# Varying an antibody Fv against an IS402-like domain protein

The target was an insertion element IS402-like domain-containing protein from Bacilli.

Target sequence: MQHFSHHYQSDISRQQFDLIRQDLEASRKRTHPKHIDPYDIFCAMLYVLKNGCTWRDLPADYPKWSTVYYYWMSWSKAPTPDKPALLTQVLKKLSLIDD

Starting Fv, numbered sequentially along each chain: VH: EVQLVQSGAEVKKPGSSVKVSCKASGYTDDYYAIHWVRQAPGQGLEWIGEIIVVNGTTNYNQKFKDRATLTVDKSTSTAYMELSSLRSEDTAVYYCARVDLMNELSDAFDIWGQGTLVTVSS VL: DIQMTQSPSSVSASVGDRVTITCKASQGVRNYLAWYQQKPGKSPKLLIYAASNLASGVPSRFSDSGSGTDFTLTISSLQPEDFATYFCQQELRLPFTFGGGTKVEIK

Here is the predicted structure of the unmutated complex.
Amino acid sequence: MQHFSHHYQSDISRQQFDLIRQDLEASRKRTHPKHIDPYDIFCAMLYVLKNGCTWRDLPADYPKWSTVYYYWMSWSKAPTPDKPALLTQVLKKLSLIDD
Amino acid sequence: EVQLVQSGAEVKKPGSSVKVSCKASGYTDDYYAIHWVRQAPGQGLEWIGEIIVVNGTTNYNQKFKDRATLTVDKSTSTAYMELSSLRSEDTAVYYCARVDLMNELSDAFDIWGQGTLVTVSS
Amino acid sequence: DIQMTQSPSSVSASVGDRVTITCKASQGVRNYLAWYQQKPGKSPKLLIYAASNLASGVPSRFSDSGSGTDFTLTISSLQPEDFATYFCQQELRLPFTFGGGTKVEIK
């Protein structure tokens, strides 16, 4: 398991993240090796969303940008037009976006 | 098993364009990138650019930005590299290579095409 | 751009020898470093990714040590099929950049 040193104002606490950890873990494909804690991936996403930077501008303290980008694409995909994407659901659960 | 098969060798005149194809087979999803790398005779490897297959996003080495165009046709699983305004210095073997976006450790090129020789001569 | 400097440019060695190849990055690349083997007339083949991971099917005689800016590829006991040119590549920042290559020649 890789360790990351990020400490930015956009990061949520691990305690806040634990409210949604199971939802995100359940979505990860079982056929791929898991080396990165989804906490660090999610914090990287929050950094991009808050700062409006490109994915390639992620600070080196976060997981590699392409991994973050892959999960963003995966978690942002609505399963049907009538159902919200997983990312939208978890952001609402943490009260980080409006209904 | 995933394989990348490229189009055949090309002989071109200065000032013309070349379009090299890279057909992917054995894929189960679109979460990979195709990168293009060239190797001039007796020289090392030079990165040209990438295209992310799932959404068509491209990034180019600044050296090639004005002359290279990367595209993908998802219906045929074929990536293309077009290089315009060719000159003798563009004579090289052109490779397509894959990055598996689901690999959390690495963006290394785990699968390479066989290469396409492009010769630019008057 | 991150420049990659490889040394030596060539080495002649006998079967069974230990061969080492160095690669230096102009900026820290953490562990985002790959090694490729290229035989004459063939495309490159991935040997090592993320500094310490052997690609599938690569013999255990290949290994990497280092992180940040200084990396070393080691072939612990050179075999006849290891005659090739070896390239390092940083995989941290675009444009991806490669070392100049090291040609390993079997005596």

Every structure here was predicted, and every binding outcome was inferred from those structures rather than measured.

## Step 1: Heavy 31 and 102

Mutating heavy tyrosine 31 to tryptophan and heavy methionine 102 to phenylalanine increased predicted affinity, making this variant the template, the design on which further mutations were built. Trp31 kept the contacts with target Tyr70 and Met73 and added Tyr69. Phe102 stayed against target Tyr70 but left His32. More aromatic surface may have suited these target tyrosines, although neither mutation was tested alone.

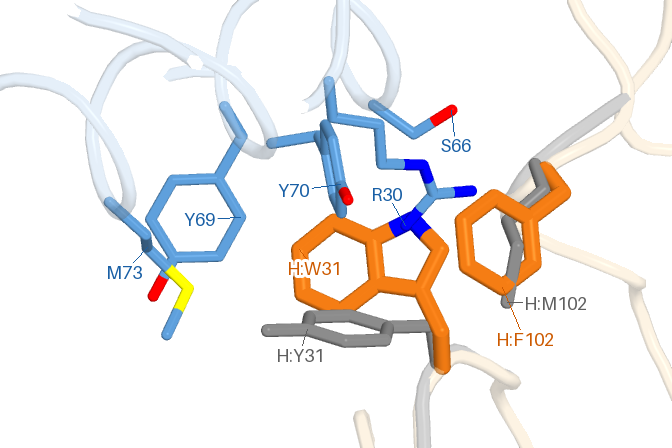
Heavy tyrosine 31 to tryptophan and methionine 102 to phenylalanine, with the old binder laid onto the new pose, old side chains gray, new ones orange, and target residues including Tyr69, Tyr70 and Met73 blue. Dashes in these pictures mark polar contacts in a single prediction; only those that persist from model to model count as bonds in the text.

## Step 2: Light 94

Light leucine 94 to aspartate ranked far worse than the template. The leucine had rested against target Arg56, whereas the aspartate found no lasting partner despite its complementary charge. The pose shifted, and heavy Leu101 lost contacts with target Trp65 and Ser66. Arginine also offers surface for nonpolar packing, which this position apparently used.

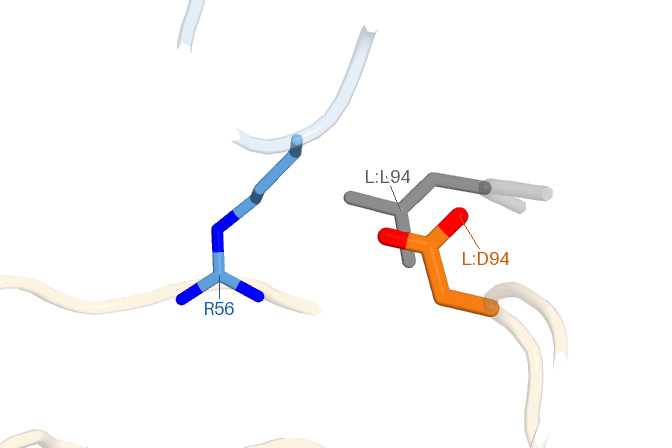
Light leucine 94 to aspartate beside target Arg56.

## Step 3: Heavy 101, 102 and 106

Three heavy mutations, leucine 101 to isoleucine, phenylalanine 102 to isoleucine and serine 106 to alanine, came out far behind in the prediction. Leu101 had fitted against target Trp65 and Ser66, with a backbone hydrogen bond to the latter, but Ile101 only grazed the surface. Ile102 still reached target Tyr70, and position 106 remained peripheral. Branching near the backbone at 101 may have disturbed the loop, though its effect was not isolated.

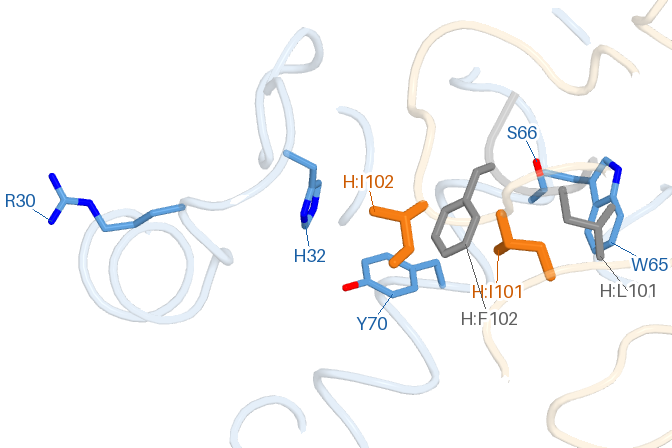
Heavy leucine 101 and phenylalanine 102, each to isoleucine, near target Trp65, Ser66 and Tyr70.

## Step 4: Heavy 50 and 106, light 96

Heavy glutamate 50 to tryptophan, heavy serine 106 to tyrosine and light phenylalanine 96 to tyrosine together underperformed severely in silico. Glu50 had formed a salt bridge with target Arg56, while the other two had made only marginal contact. The variant could not be placed reliably on the target. Lost charge pairing and added bulk were both plausible causes.

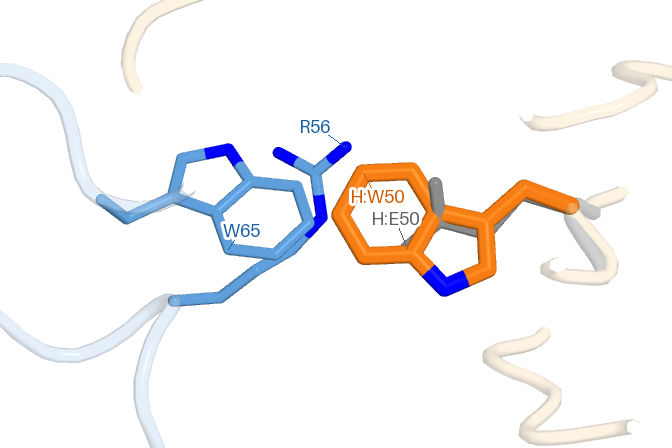
Heavy glutamate 50 to tryptophan near target Arg56 and Trp65, with the variant laid onto the earlier pose.

## Step 5: Heavy 107

With heavy aspartate 107 to tyrosine, predicted affinity decreased sharply. The aspartate had formed salt bridges with target Arg56 and Lys64 and a hydrogen bond with Trp65. Tyrosine lay against Lys64 and Trp65 and bonded to the Trp65 backbone, but a neutral ring seemingly could not replace a carboxylate between two positive side chains.

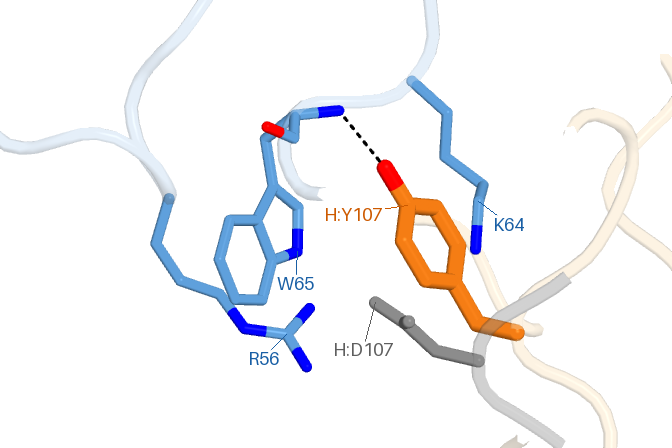
Heavy aspartate 107 to tyrosine among target Arg56, Lys64 and Trp65.

## Step 6: Heavy 104

Heavy glutamate 104 to isoleucine was predicted to be strongly deleterious. The glutamate had nestled against target Pro33 and Ile36 and hydrogen-bonded to His35. With isoleucine, no dependable pose emerged, suggesting that this target loop needed a polar or acidic partner.

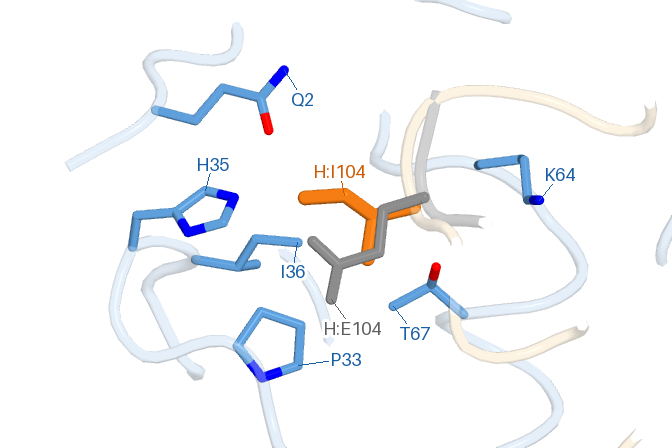
Heavy glutamate 104 to isoleucine near target Pro33, His35 and Ile36.

## Step 7: Heavy 54

Heavy valine 54 to phenylalanine ranked about the same and was not retained. Valine had lacked a consistent contact in the template, and the longer ring reached target Met73. Elsewhere, heavy Glu104 traded its hydrogen bond to target His35 for one to the Lys34 backbone. The added hydrophobic contact brought no net predicted gain.

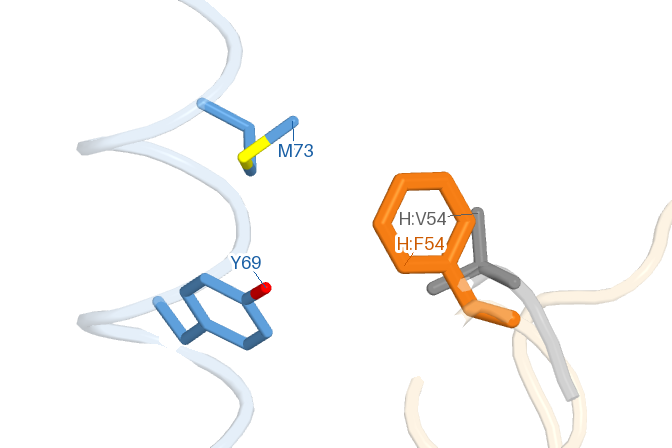
Heavy valine 54 to phenylalanine beside target Tyr69 and Met73.

## Step 8: Light 30

Light arginine 30 to serine outperformed the template in silico and replaced it. Arginine had touched target Ala60 and formed a salt bridge with Asp61, while serine only skimmed Ala60. However, light Tyr32 now met target Lys64, and light Arg93 hydrogen-bonded to the backbone of target Arg56 and Leu58. The smaller residue may have let its neighbours settle, outweighing the lost salt bridge.

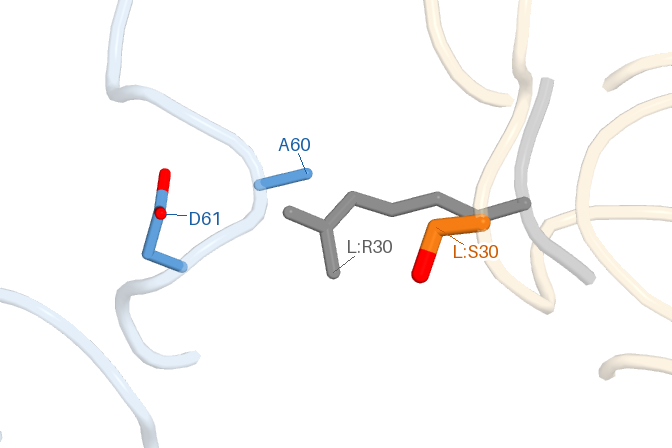
Light arginine 30 to serine beside target Ala60 and Asp61.

## Step 9: Heavy 106

Changing heavy serine 106 to valine left the design far behind in the prediction. Both residues made a backbone hydrogen bond to target Lys64, but heavy Asp107 lost its bond to target Trp65, and light Tyr32 came away from Lys64. The branched side chain may have unsettled these nearby contacts.

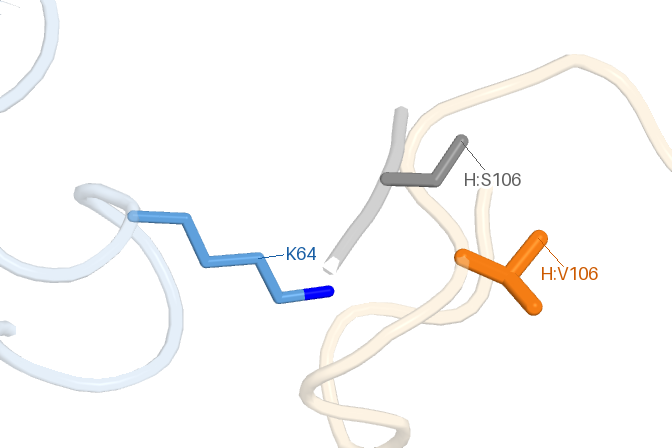
Heavy serine 106 to valine beside target Lys64.

## Step 10: Heavy 59 and 101, light 93

A variant combining heavy asparagine 59 to aspartate, heavy leucine 101 to isoleucine and light arginine 93 to histidine ranked far worse. In its different pose, Asp59 turned a faint contact with target Arg56 into a salt bridge. Ile101, however, left target Trp65 and Ser66 for Tyr70, and His93 lost the arginine's bonds to the target backbone. Those losses probably outweighed the new charge pair.

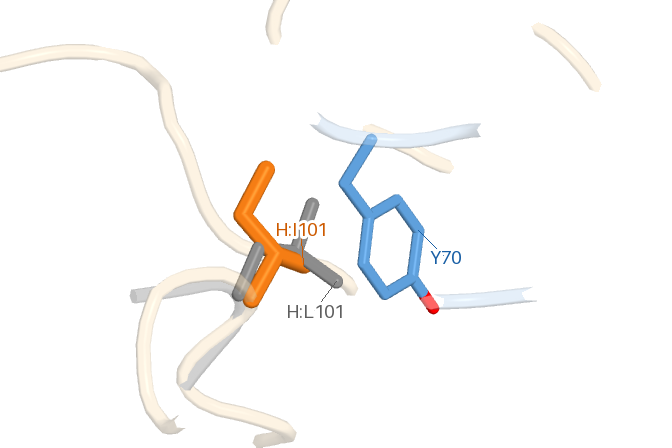
Heavy leucine 101 to isoleucine near target Tyr70, with the old binder laid onto the new pose.

## Step 11: Heavy 59 and 102

Heavy asparagine 59 to arginine with heavy phenylalanine 102 to isoleucine decreased predicted affinity. Arg59, like the asparagine, hardly engaged the target, and Ile102 lost the ring's contact with target Tyr70. Either that loss or a positive charge near target Arg56 could have been responsible.

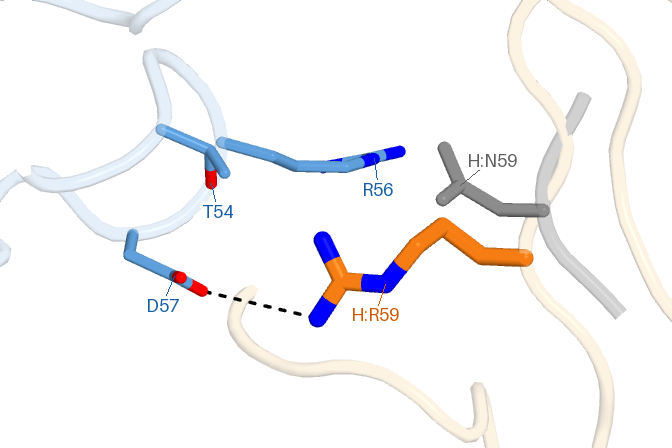
Heavy asparagine 59 to arginine near target Thr54, Arg56 and Asp57.

## Step 12: Heavy 104

Heavy glutamate 104 to aspartate was predicted to be neutral, and the template kept glutamate. The shorter side chain stayed against target Ile36 but gave up Lys34. Set beside the isoleucine result, this suggested that acidic character mattered more than reach.

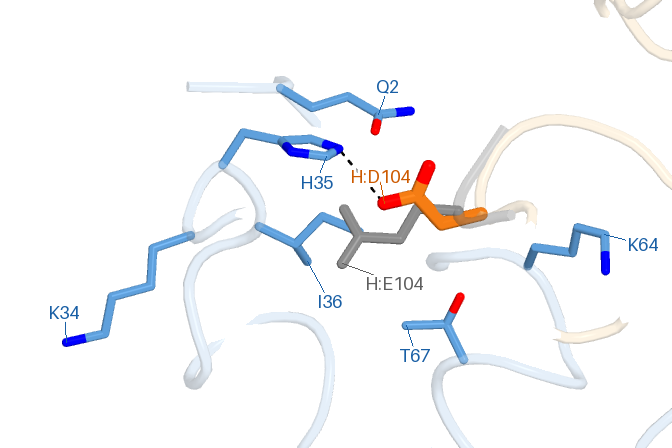
Heavy glutamate 104 to aspartate near target Lys34, His35 and Ile36.

## Step 13: Light 96

Light phenylalanine 96 to proline underperformed by a wide margin in silico. Only a glancing contact with target Arg56 disappeared, too little to explain the result. Proline may instead have altered the loop's shape or the packing between the antibody chains.

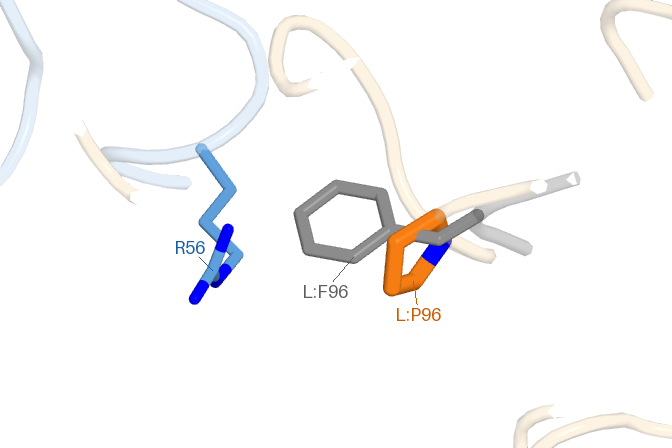
Light phenylalanine 96 to proline near target Arg56.

## Step 14: Heavy 59, 103 and 106

The heavy mutations asparagine 59 to serine, asparagine 103 to phenylalanine and serine 106 to asparagine sharply decreased predicted affinity. Position 103 lost its backbone hydrogen bond to target Lys64, although 106 kept its own, and Ser59 made no regular contact. Light Tyr32 also left Lys64, so a poorer fit around that lysine was a possible cause.

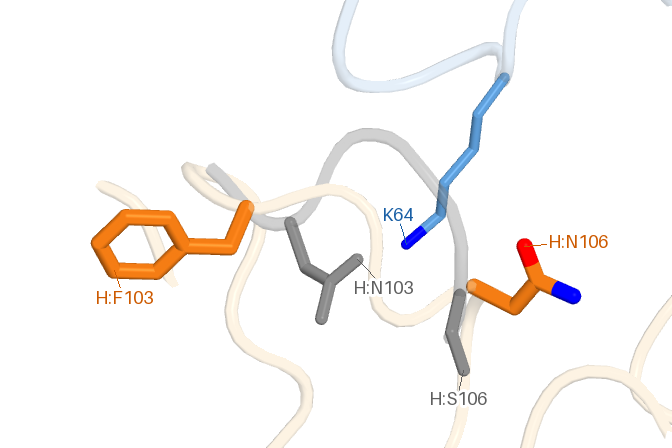
Heavy asparagine 103 to phenylalanine and serine 106 to asparagine around target Lys64.

## Step 15: Heavy 31 and 52

Heavy tryptophan 31 to tyrosine and heavy isoleucine 52 to leucine came out about level in the prediction and were not carried forward. Tyr31 kept the contacts with target Tyr69 and Tyr70, added Ser66 and Met73, and hydrogen-bonded to the backbone of Ser66 and Tyr70. Leu52 met target Trp65 as isoleucine had. The contacts did not explain why the ranking stayed flat.

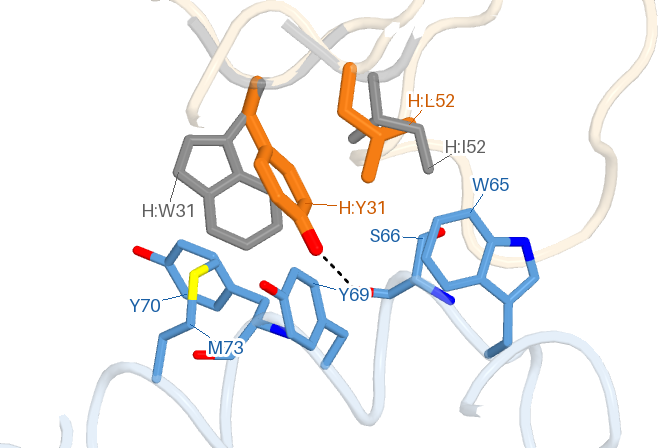
Heavy tryptophan 31 to tyrosine and isoleucine 52 to leucine near target Trp65, Ser66 and Tyr70.

## Step 16: Light 92

Light leucine 92 to tryptophan ranked worse. The larger side chain covered target Pro59 as well as the original Ala60, but light Tyr32 lost contact with target Lys64. The extra bulk may have displaced a more useful interaction.

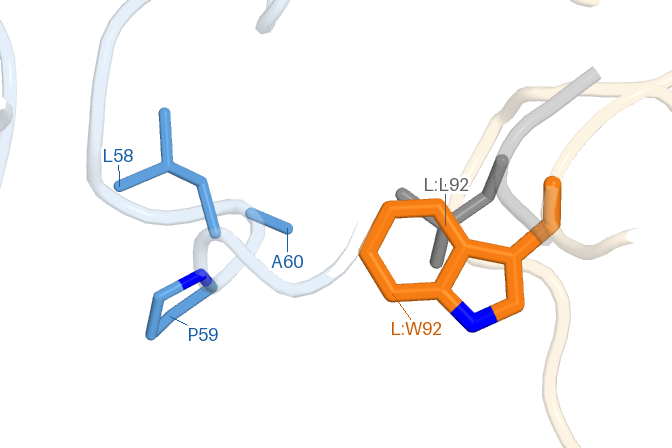
Light leucine 92 to tryptophan beside target Leu58, Pro59 and Ala60.

## Step 17: Heavy 31 and 105, light 91

Heavy tryptophan 31 to tyrosine, heavy leucine 105 to tyrosine and light glutamate 91 to aspartate were jointly predicted to be beneficial and entered the template. Tyr31 again bonded to the backbone of target Ser66 and Tyr70. Tyr105 leaned on target Gln2, which leucine had only brushed, and heavy Glu104 gained a hydrogen bond to Gln2. Neither residue at light 91 held a target contact. Because Tyr31 had also appeared in a neutral variant, the other mutations may have contributed, but none was isolated.

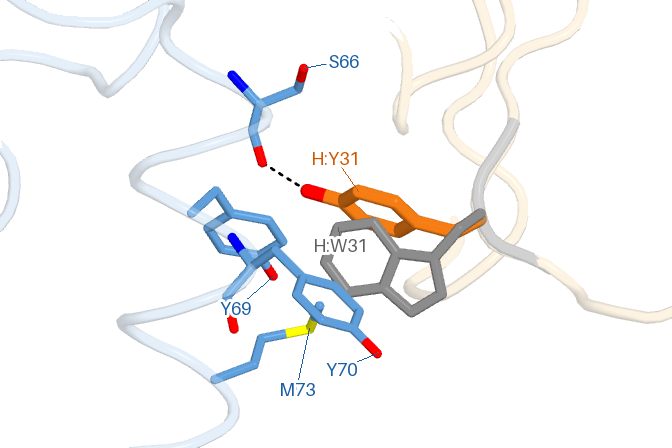
Heavy tryptophan 31 to tyrosine among target Ser66, Tyr69, Tyr70 and Met73.

## Step 18: Heavy 31, 52 and 105

Mutating heavy tyrosine 31 to phenylalanine, isoleucine 52 to aspartate and tyrosine 105 to glutamate put the design far behind in the prediction. Phe31, lacking the hydroxyl, lost its hold on the target helix. Asp52 exchanged packing against target Trp65 for a hydrogen bond to Tyr69. Glu105 scarcely reached target Gln2, and heavy Glu104 lost its bonds to Gln2 and His35. Any of these changes could have mattered.

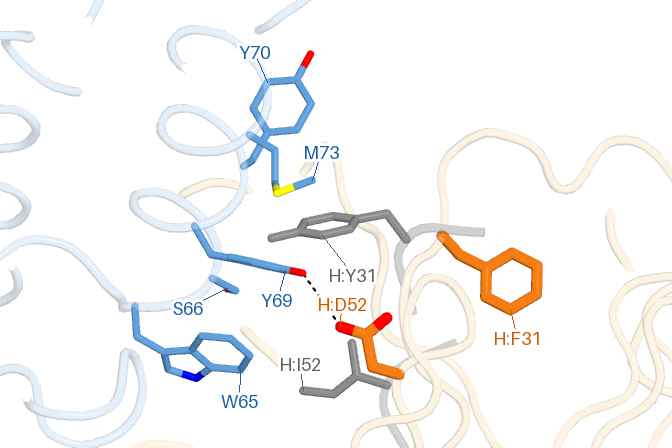
Heavy tyrosine 31 to phenylalanine and isoleucine 52 to aspartate near target Trp65, Tyr69 and Tyr70.

## The resulting design and the target's preferences

The step 17 template was the best overall and ranked far better than the start, with a confidently predicted interface. It carried heavy Phe102 and Tyr105 and light Ser30 and Asp91, while heavy 31 had returned to tyrosine.

Final sequence: VH: EVQLVQSGAEVKKPGSSVKVSCKASGYTDDYYAIHWVRQAPGQGLEWIGEIIVVNGTTNYNQKFKDRATLTVDKSTSTAYMELSSLRSEDTAVYYCARVDLFNEYSDAFDIWGQGTLVTVSS VL: DIQMTQSPSSVSASVGDRVTITCKASQGVSNYLAWYQQKPGKSPKLLIYAASNLASGVPSRFSDSGSGTDFTLTISSLQPEDFATYFCQQDLRLPFTFGGGTKVEIK

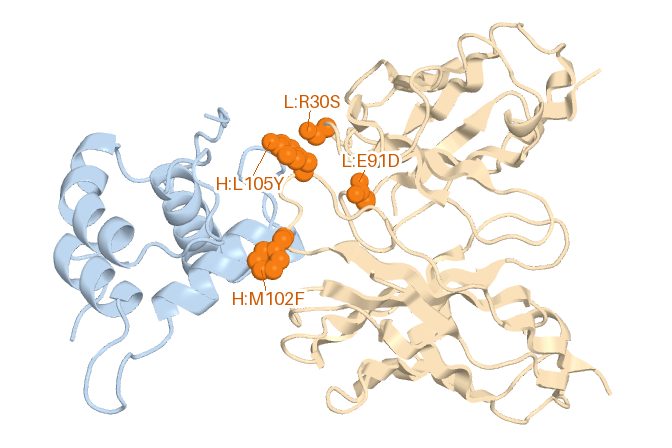
The final complex, with the target pale blue, the binder pale orange and side chains that differ from the start as orange spheres.

The predictions favored acidic partners for target Arg56 and Lys64, supplied by heavy Glu50 and Asp107, and an acid of either length at heavy 104, beside target Ile36. Along the target helix from Trp65 to Met73, they favored designs with aromatic residues at heavy 31 and 102, leucine at heavy 101 and an aliphatic residue at heavy 52. That evidence, like the case for heavy Tyr105, came from combined mutations.

In the light chain, the preferred designs had a small serine at 30, leucines at 92 and 94, phenylalanine at 96, and Arg93 reaching the target backbone. The predictions disfavored replacing the interface acids with large neutral residues, replacing heavy Ser106, or introducing tryptophan at light 92, aspartate at light 94 or proline at light 96. They generally rewarded preserving the network around target Lys64 and Trp65 over adding a single new contact.